# Designing a minibinder against bacterial translation initiation factor IF-1

The target, IF-1: MHFGLGPAPARADRGSSRRRTNDAIVLEGTVTESLPNAMFRVELENGHFVLAHISGKMRMHYIRILPGDRVQVEVTPYDLQRGRITYRYK

The starting binder, 83 residues long: SRVDEIVRDVERLIRMAAGREPATDMEIVSLHFEILEKQRRLSRREKRELIRRYREMMRELRREPELARYVRLIRKLIEHARQ

The binder's four helices meet three patches of IF-1. Helices 1 and 3 gather around target F3, near the N-terminus. Helix 2 lies across a strand surface bearing target I25, L27, L44 and H48, with target N46 in an adjoining loop. Helix 4 meets the target loop from P77 to Q81, which helix 2 also reaches.

All structures and outcomes here are computed predictions about the interface, not measurements. Each trial mutates the baseline, meaning the best binder so far.

## Trial 1: F33W + L36H + Y70M + L73T

Binder F33 rests on target L44 and H48, binder L36 on target Q81, and binder Y70 and L73 on target Y78. What happens when all four change?

The set is expected to hurt, and the starting design remains the baseline. The variant cannot be placed reliably on IF-1, so no contacts show which mutation is responsible.

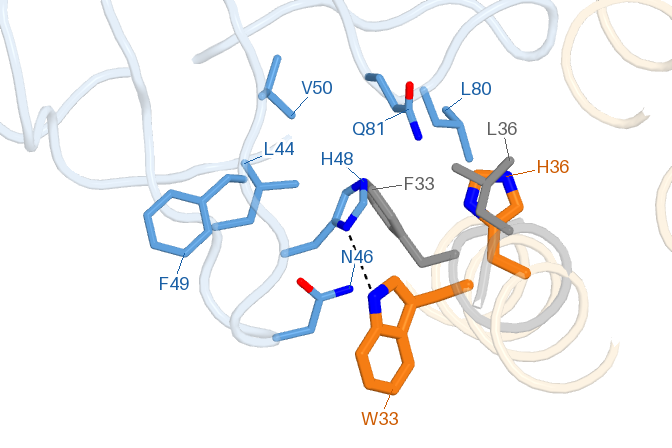
F33W and L36H near target L44, H48 and Q81, with old side chains in gray, new ones in orange and target residues in blue. In every panel, a dashed line is a polar contact in that particular model; a bond that most other predictions lack is treated as absent in the text.

## Trial 2: V29A + S30Q + H32R

On helix 2, V29 touches target L27 and L80, binder S30 hydrogen-bonds to target N46, and binder H32 leans on target L80. How does the design fare with these replaced?

It comes out behind in the prediction and is dropped. Its position on the target is uncertain. A charged arginine may suit target L80 poorly, but this trial cannot separate the three mutations.

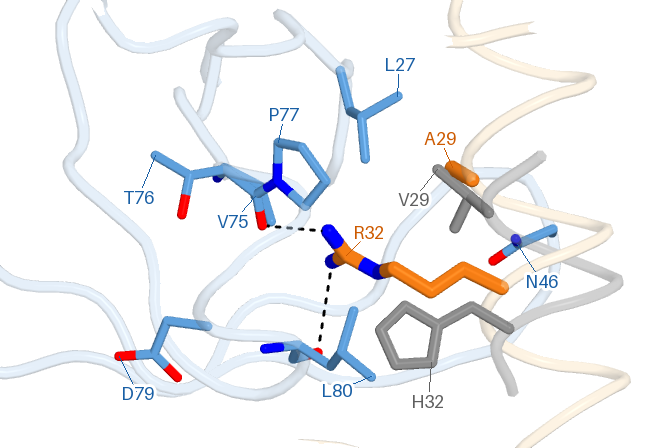
H32R and V29A with target L27, N46, D79 and L80.

## Trial 3: H32Y

Binder H32 sits against target L80. What does a larger aromatic ring do here?

It brings a predicted gain, and H32Y enters the baseline. Tyrosine keeps the contact with target L80 and reaches target Q81, adding packing and a hydrogen bond. The binder shifts: its D25 now bonds to the backbone of target V26, and its F33 and H80 engage target Q81, while its V29, L36 and L73 give up some packing. The benefit may come from this reseating as well as from the ring itself.

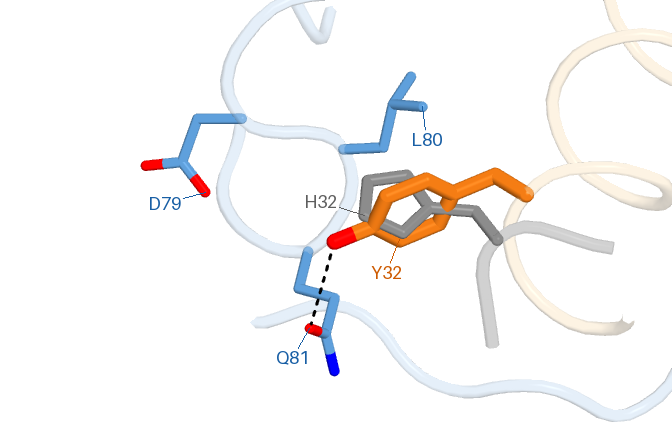
H32Y beside target D79, L80 and Q81.

## Trial 4: R15K + Y32H + F33L + E64K

Binder Y32 and F33 together cover target H48, L80 and Q81. Binder R15 only grazes target F3 and G4, as binder E64 does target L5. What follows from changing all four?

The result is a large predicted loss, with no dependable placement, and the baseline stands. Undoing H32Y probably contributes, and removing the ring of binder F33 may add to the cost.

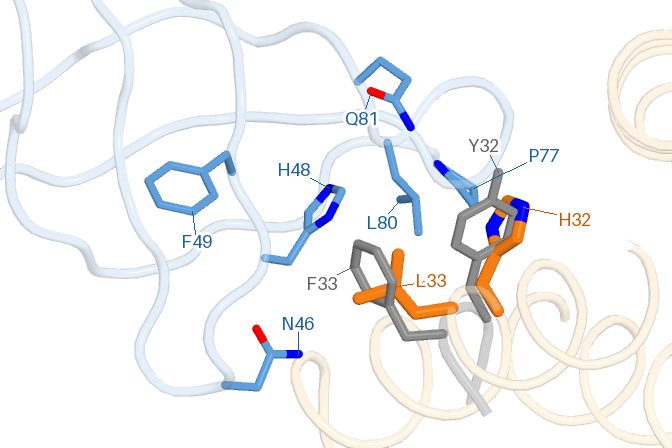
F33L and Y32H with target H48, L80 and Q81.

## Trial 5: R20M

R20, in a binder loop, brushes target L5, A8 and P9. Does an uncharged side chain make a difference?

Methionine is predicted to be tolerated, with no real advantage, and is not kept. It settles against target L5, but this peripheral contact seems to matter little.

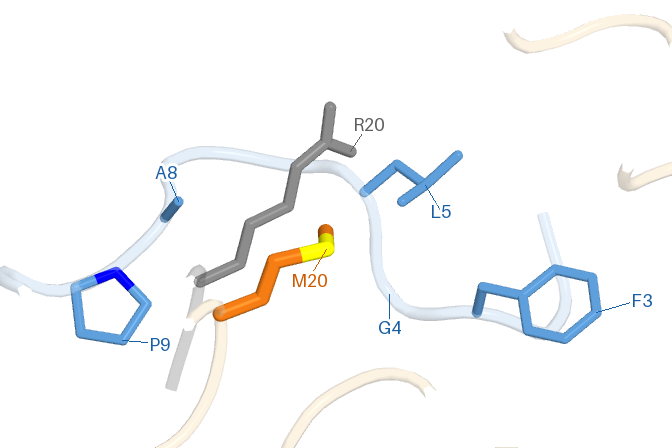
R20M near target L5, A8 and P9.

## Trial 6: M26N + S30N + K76N

Binder M26 lies on target L27 and N46, binder S30 bonds to that same N46, and binder K76 skims target Y78 and D79. What do three asparagines do?

They come out level in the prediction, leaving the baseline unchanged. Binder N30 keeps the hydrogen bond, binder N76 bonds to the backbone of target Y78, and binder A17 closes on target P77. Binder N26, however, loses most of methionine's packing, so gains and losses may cancel.

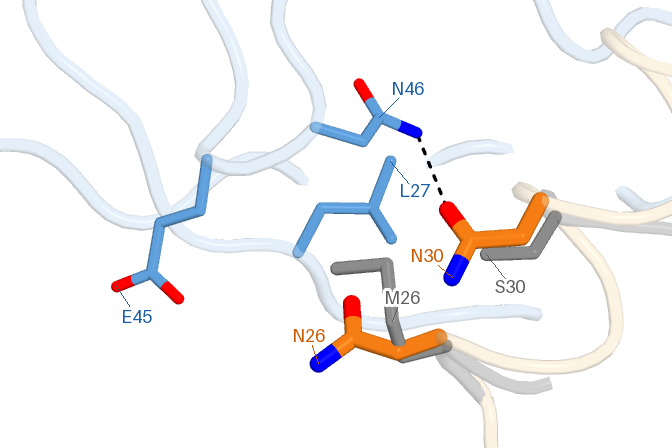
M26N and S30N with target L27, E45 and N46.

## Trial 7: A17E + E60W + Y70L

Binder A17 lightly touches target P77, binder E60 meets target M1, and binder Y70 rests on target P77 and Y78. Where does this combination land?

It is predicted to be damaging and is set aside. Binder E17 packs against target P77 and binder W60 against target F3 and L5, but binder L70 has no steady partner. Binder Y32 also lets go of target Q81, and binder E11 of target H2. The added packing apparently fails to repay these losses.

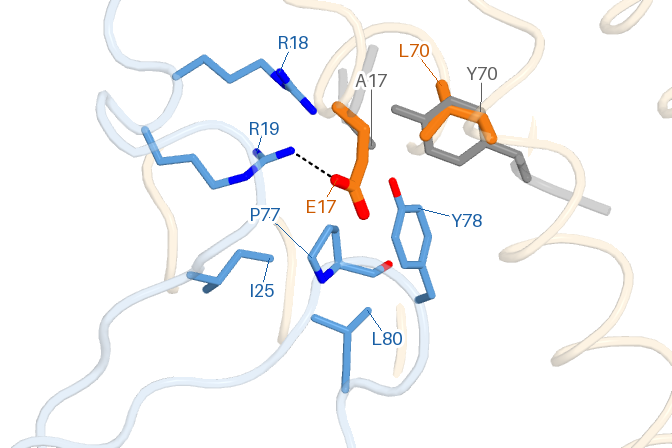
A17E and Y70L near target P77, Y78 and L80.

## Trial 8: V7T + E11A + M26V + E60Y

Binder V7 has no stable target contact. Binder E11 touches target H2 and F3, binder M26 target L27 and N46, and binder E60 target M1. How does the interface respond to replacing them?

These mutations are expected to hurt, and none is kept. In a shifted pose, binder V26 meets target E45 and binder Y60 target L5, while binder positions 11 and 61 both lose target F3. A looser hold on that ring is a plausible cause.

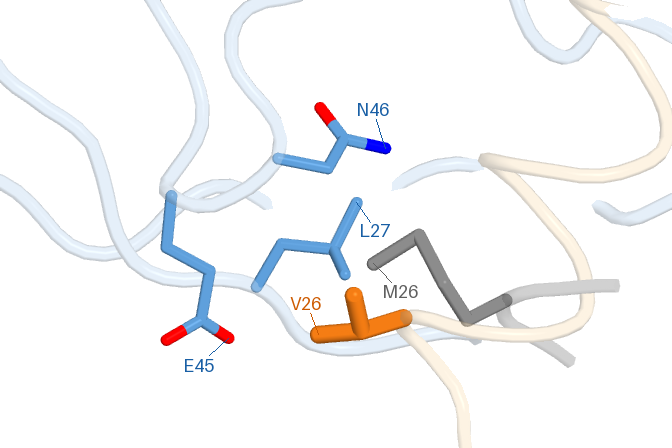
M26V with target L27, E45 and N46.

## Trial 9: I14K + L36Y + R53H

Binder I14 packs against target F3, binder L36 just reaches target Q81, and binder R53 makes no lasting target contact. What comes of these three mutations?

The variant falls far behind in the prediction and is discarded. No reliable bound arrangement emerges. Lysine may be costly in the hydrophobic cluster around target F3, though crowding by the new tyrosine could also contribute.

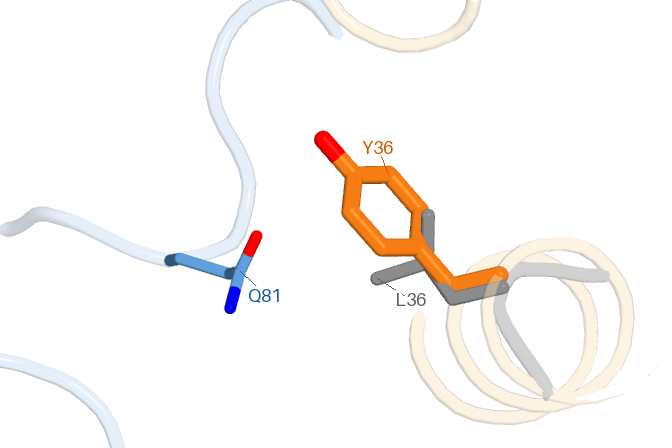
L36Y beside target Q81, with the variant laid onto the earlier design's pose.

## Trial 10: Y32H + E66D + K76R

Binder Y32 engages target L80 and Q81, binder K76 grazes target Y78 and D79, and binder E66 has no steady partner on IF-1. What is the effect of changing them together?

It is a predicted loss, so the baseline holds. Binder R76 forms a salt bridge with target D79, but binder H32 touches only target L80. The pose shifts, recovering some original packing while losing hydrogen bonds to target V26 and N46. This supports the idea that tyrosine helps to seat helix 2.

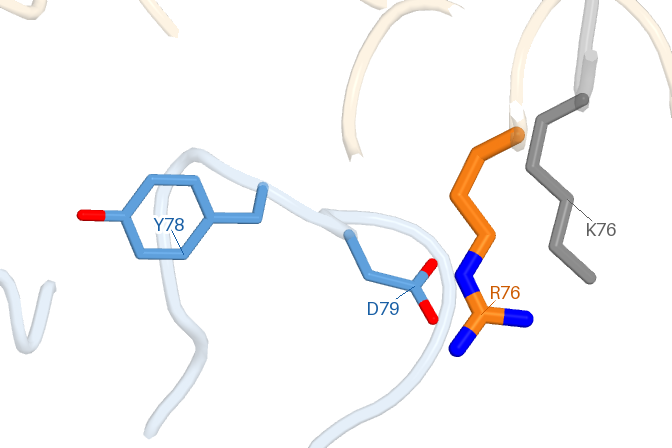
K76R with target Y78 and D79.

## Trial 11: S30N

Binder S30 hydrogen-bonds to target N46. What does asparagine do on its own?

S30N is predicted to be advantageous and joins the baseline. The bond to target N46 persists, and binder A17 now rests on target P77. The longer amide may offer better bonding geometry, a benefit that the accompanying mutations in trial 6 probably masked.

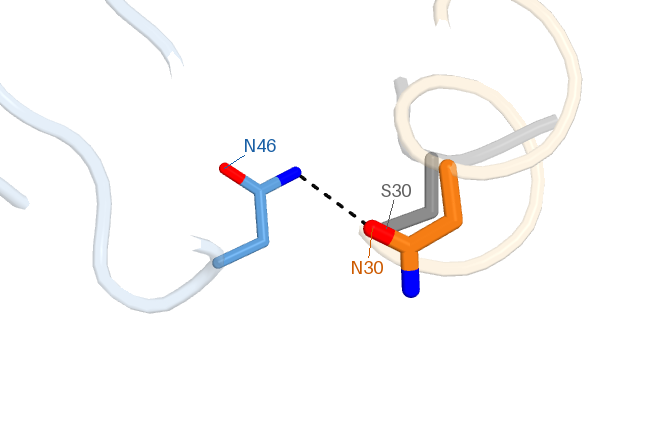
S30N facing target N46.

## Trial 12: D25N + V29A + Y70F + R72K

Binder D25 touches target I25, bonds to the backbone of target V26 and forms salt bridges with target R14 and R18. Binder V29 meets target L27, binder Y70 target P77 and Y78, and binder R72 target Y78 and, through a salt bridge, D79. How do four conservative mutations fare?

They come out ahead in the prediction, and all are carried forward. The new residues keep the contacts with target I25, V26, L27 and Y78, although those salt bridges vanish and binder Y32 releases target Q81. Binder I28, F33 and R69 gain packing on target I25, L80 and D23, respectively. Slightly smaller side chains may allow a closer fit, but no single mutation can take the credit.

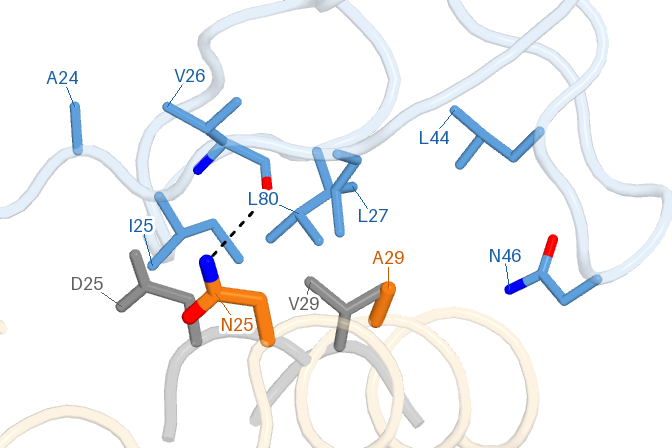
D25N and V29A with target I25, V26 and L27.

## Trial 13: E64D

E64, in a binder loop, has no steady contact with the target. Does shortening it matter?

The prediction is essentially unchanged, and glutamate stays. Aspartate finds no partner either, which likely explains the indifference.

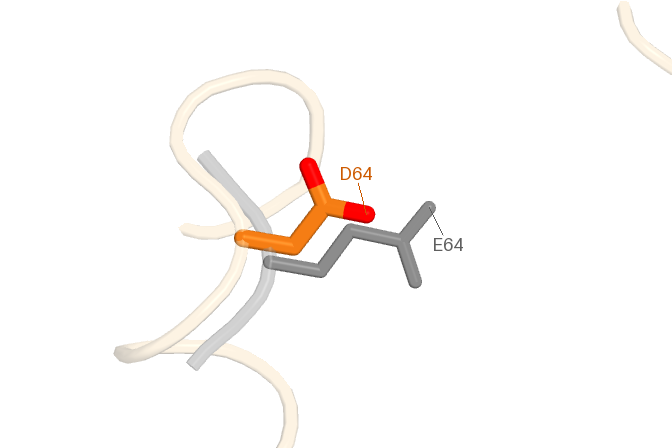
E64D, with no target residue close enough to be drawn.

## Trial 14: N30Y

Binder N30 hydrogen-bonds to target N46. What if an aromatic ring takes its place?

N30Y is predicted to be severely damaging and is rejected. Tyrosine presses against target N46 without the hydrogen bond, and a new bond from binder E11 to target H2 does not compensate. The position seems to need a compact polar partner, such as serine or asparagine.

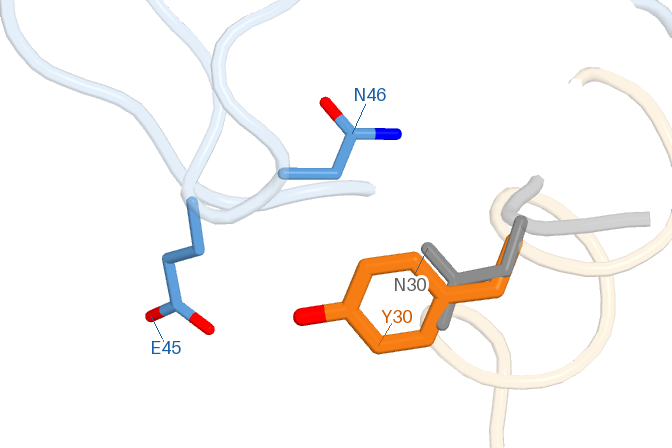
N30Y beside target E45 and N46.

## Trial 15: Y32S

Binder Y32 now lies against target D79 and L80. What happens with serine, which has a hydroxyl but no ring?

Serine comes out behind in the prediction, so tyrosine remains. It still touches target L80, and binder K76 gains target Y78, but binder A17, F70 and H80 lose contacts with target P77, Y78 and Q81, respectively. Tyrosine's bulk probably supports the fit along this whole loop.

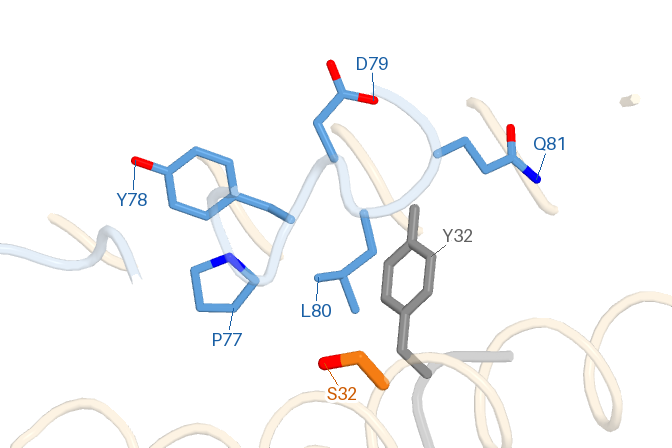
Y32S with the target loop from P77 to Q81.

## Trial 16: L13H + E79R + H80E

Binder L13 and E79 have no steady target contacts, while binder H80 hydrogen-bonds to target Q81. What does replacing the three achieve?

The set is expected to help and becomes the baseline. Binder H13 bonds to the backbone of target P77. Binder E80 only grazes target Q81, but binder K76 takes over the hydrogen bond, while binder R79 has no stable partner on IF-1. The new bonds may explain the gain, though no mutation is tested alone.

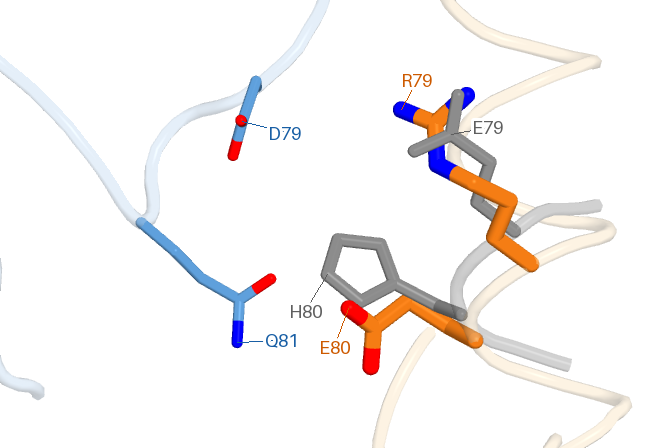
H80E and E79R near target D79 and Q81.

## Trial 17: E11R

Binder E11 packs against target H2 and F3 and hydrogen-bonds to the former. What does reversing its charge do?

Arginine is predicted to be tolerated, without a gain, and is not adopted. It loses target H2 but keeps target F3, suggesting that covering the phenyl ring matters more here than charge.

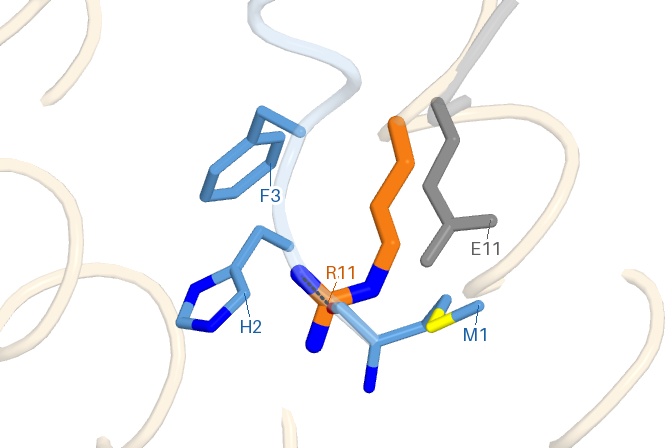
E11R with target M1, H2 and F3.

## The final design

The best design comes from trial 16 and finishes far ahead of the start in the prediction, with a confidently modelled interface. It carries L13H + D25N + V29A + S30N + H32Y + Y70F + R72K + E79R + H80E.

Its sequence: SRVDEIVRDVERHIRMAAGREPATNMEIANLYFEILEKQRRLSRREKRELIRRYREMMRELRREPELARFVKLIRKLIREARQ

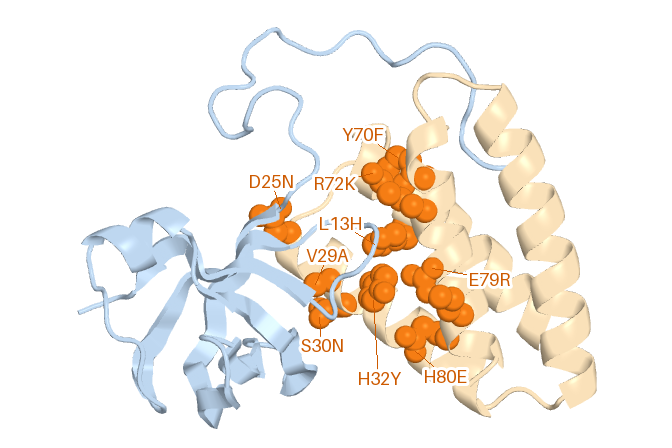
The whole final complex, with the target in pale blue, the binder in pale orange and side chains that differ from the start as orange spheres.

## What IF-1 wants from a binder

The clearest preferences, each isolated by single mutations, lie on helix 2. The predictions favor tyrosine at binder position 32, against target L80, over histidine or serine. At position 30 they favor a compact hydrogen-bonding side chain for target N46, with asparagine ahead of serine and tyrosine far behind asparagine.

The remaining preferences rest mostly on grouped mutations and modelled contacts, so they are less certain. The favored design surrounds target F3 with hydrophobic binder I14, M57 and L61, and lays binder F33 across target L44, H48 and L80. Binder R69, F70, K72 and L73 enclose target Y78. Polar binder H13 and N25 bond to the target backbone at P77 and V26, while basic binder R69 and K76 pair with target D23 and D79.

The predictions argue against a bulky ring at position 30 or a small side chain at 32 and, more tentatively, against a charge at 14 or a non-aromatic residue at 33 or 70. They are indifferent to the single mutations tried at 11, 20 and 64. Overall, they appear to reward a well-seated helix 2 more than additional salt bridges.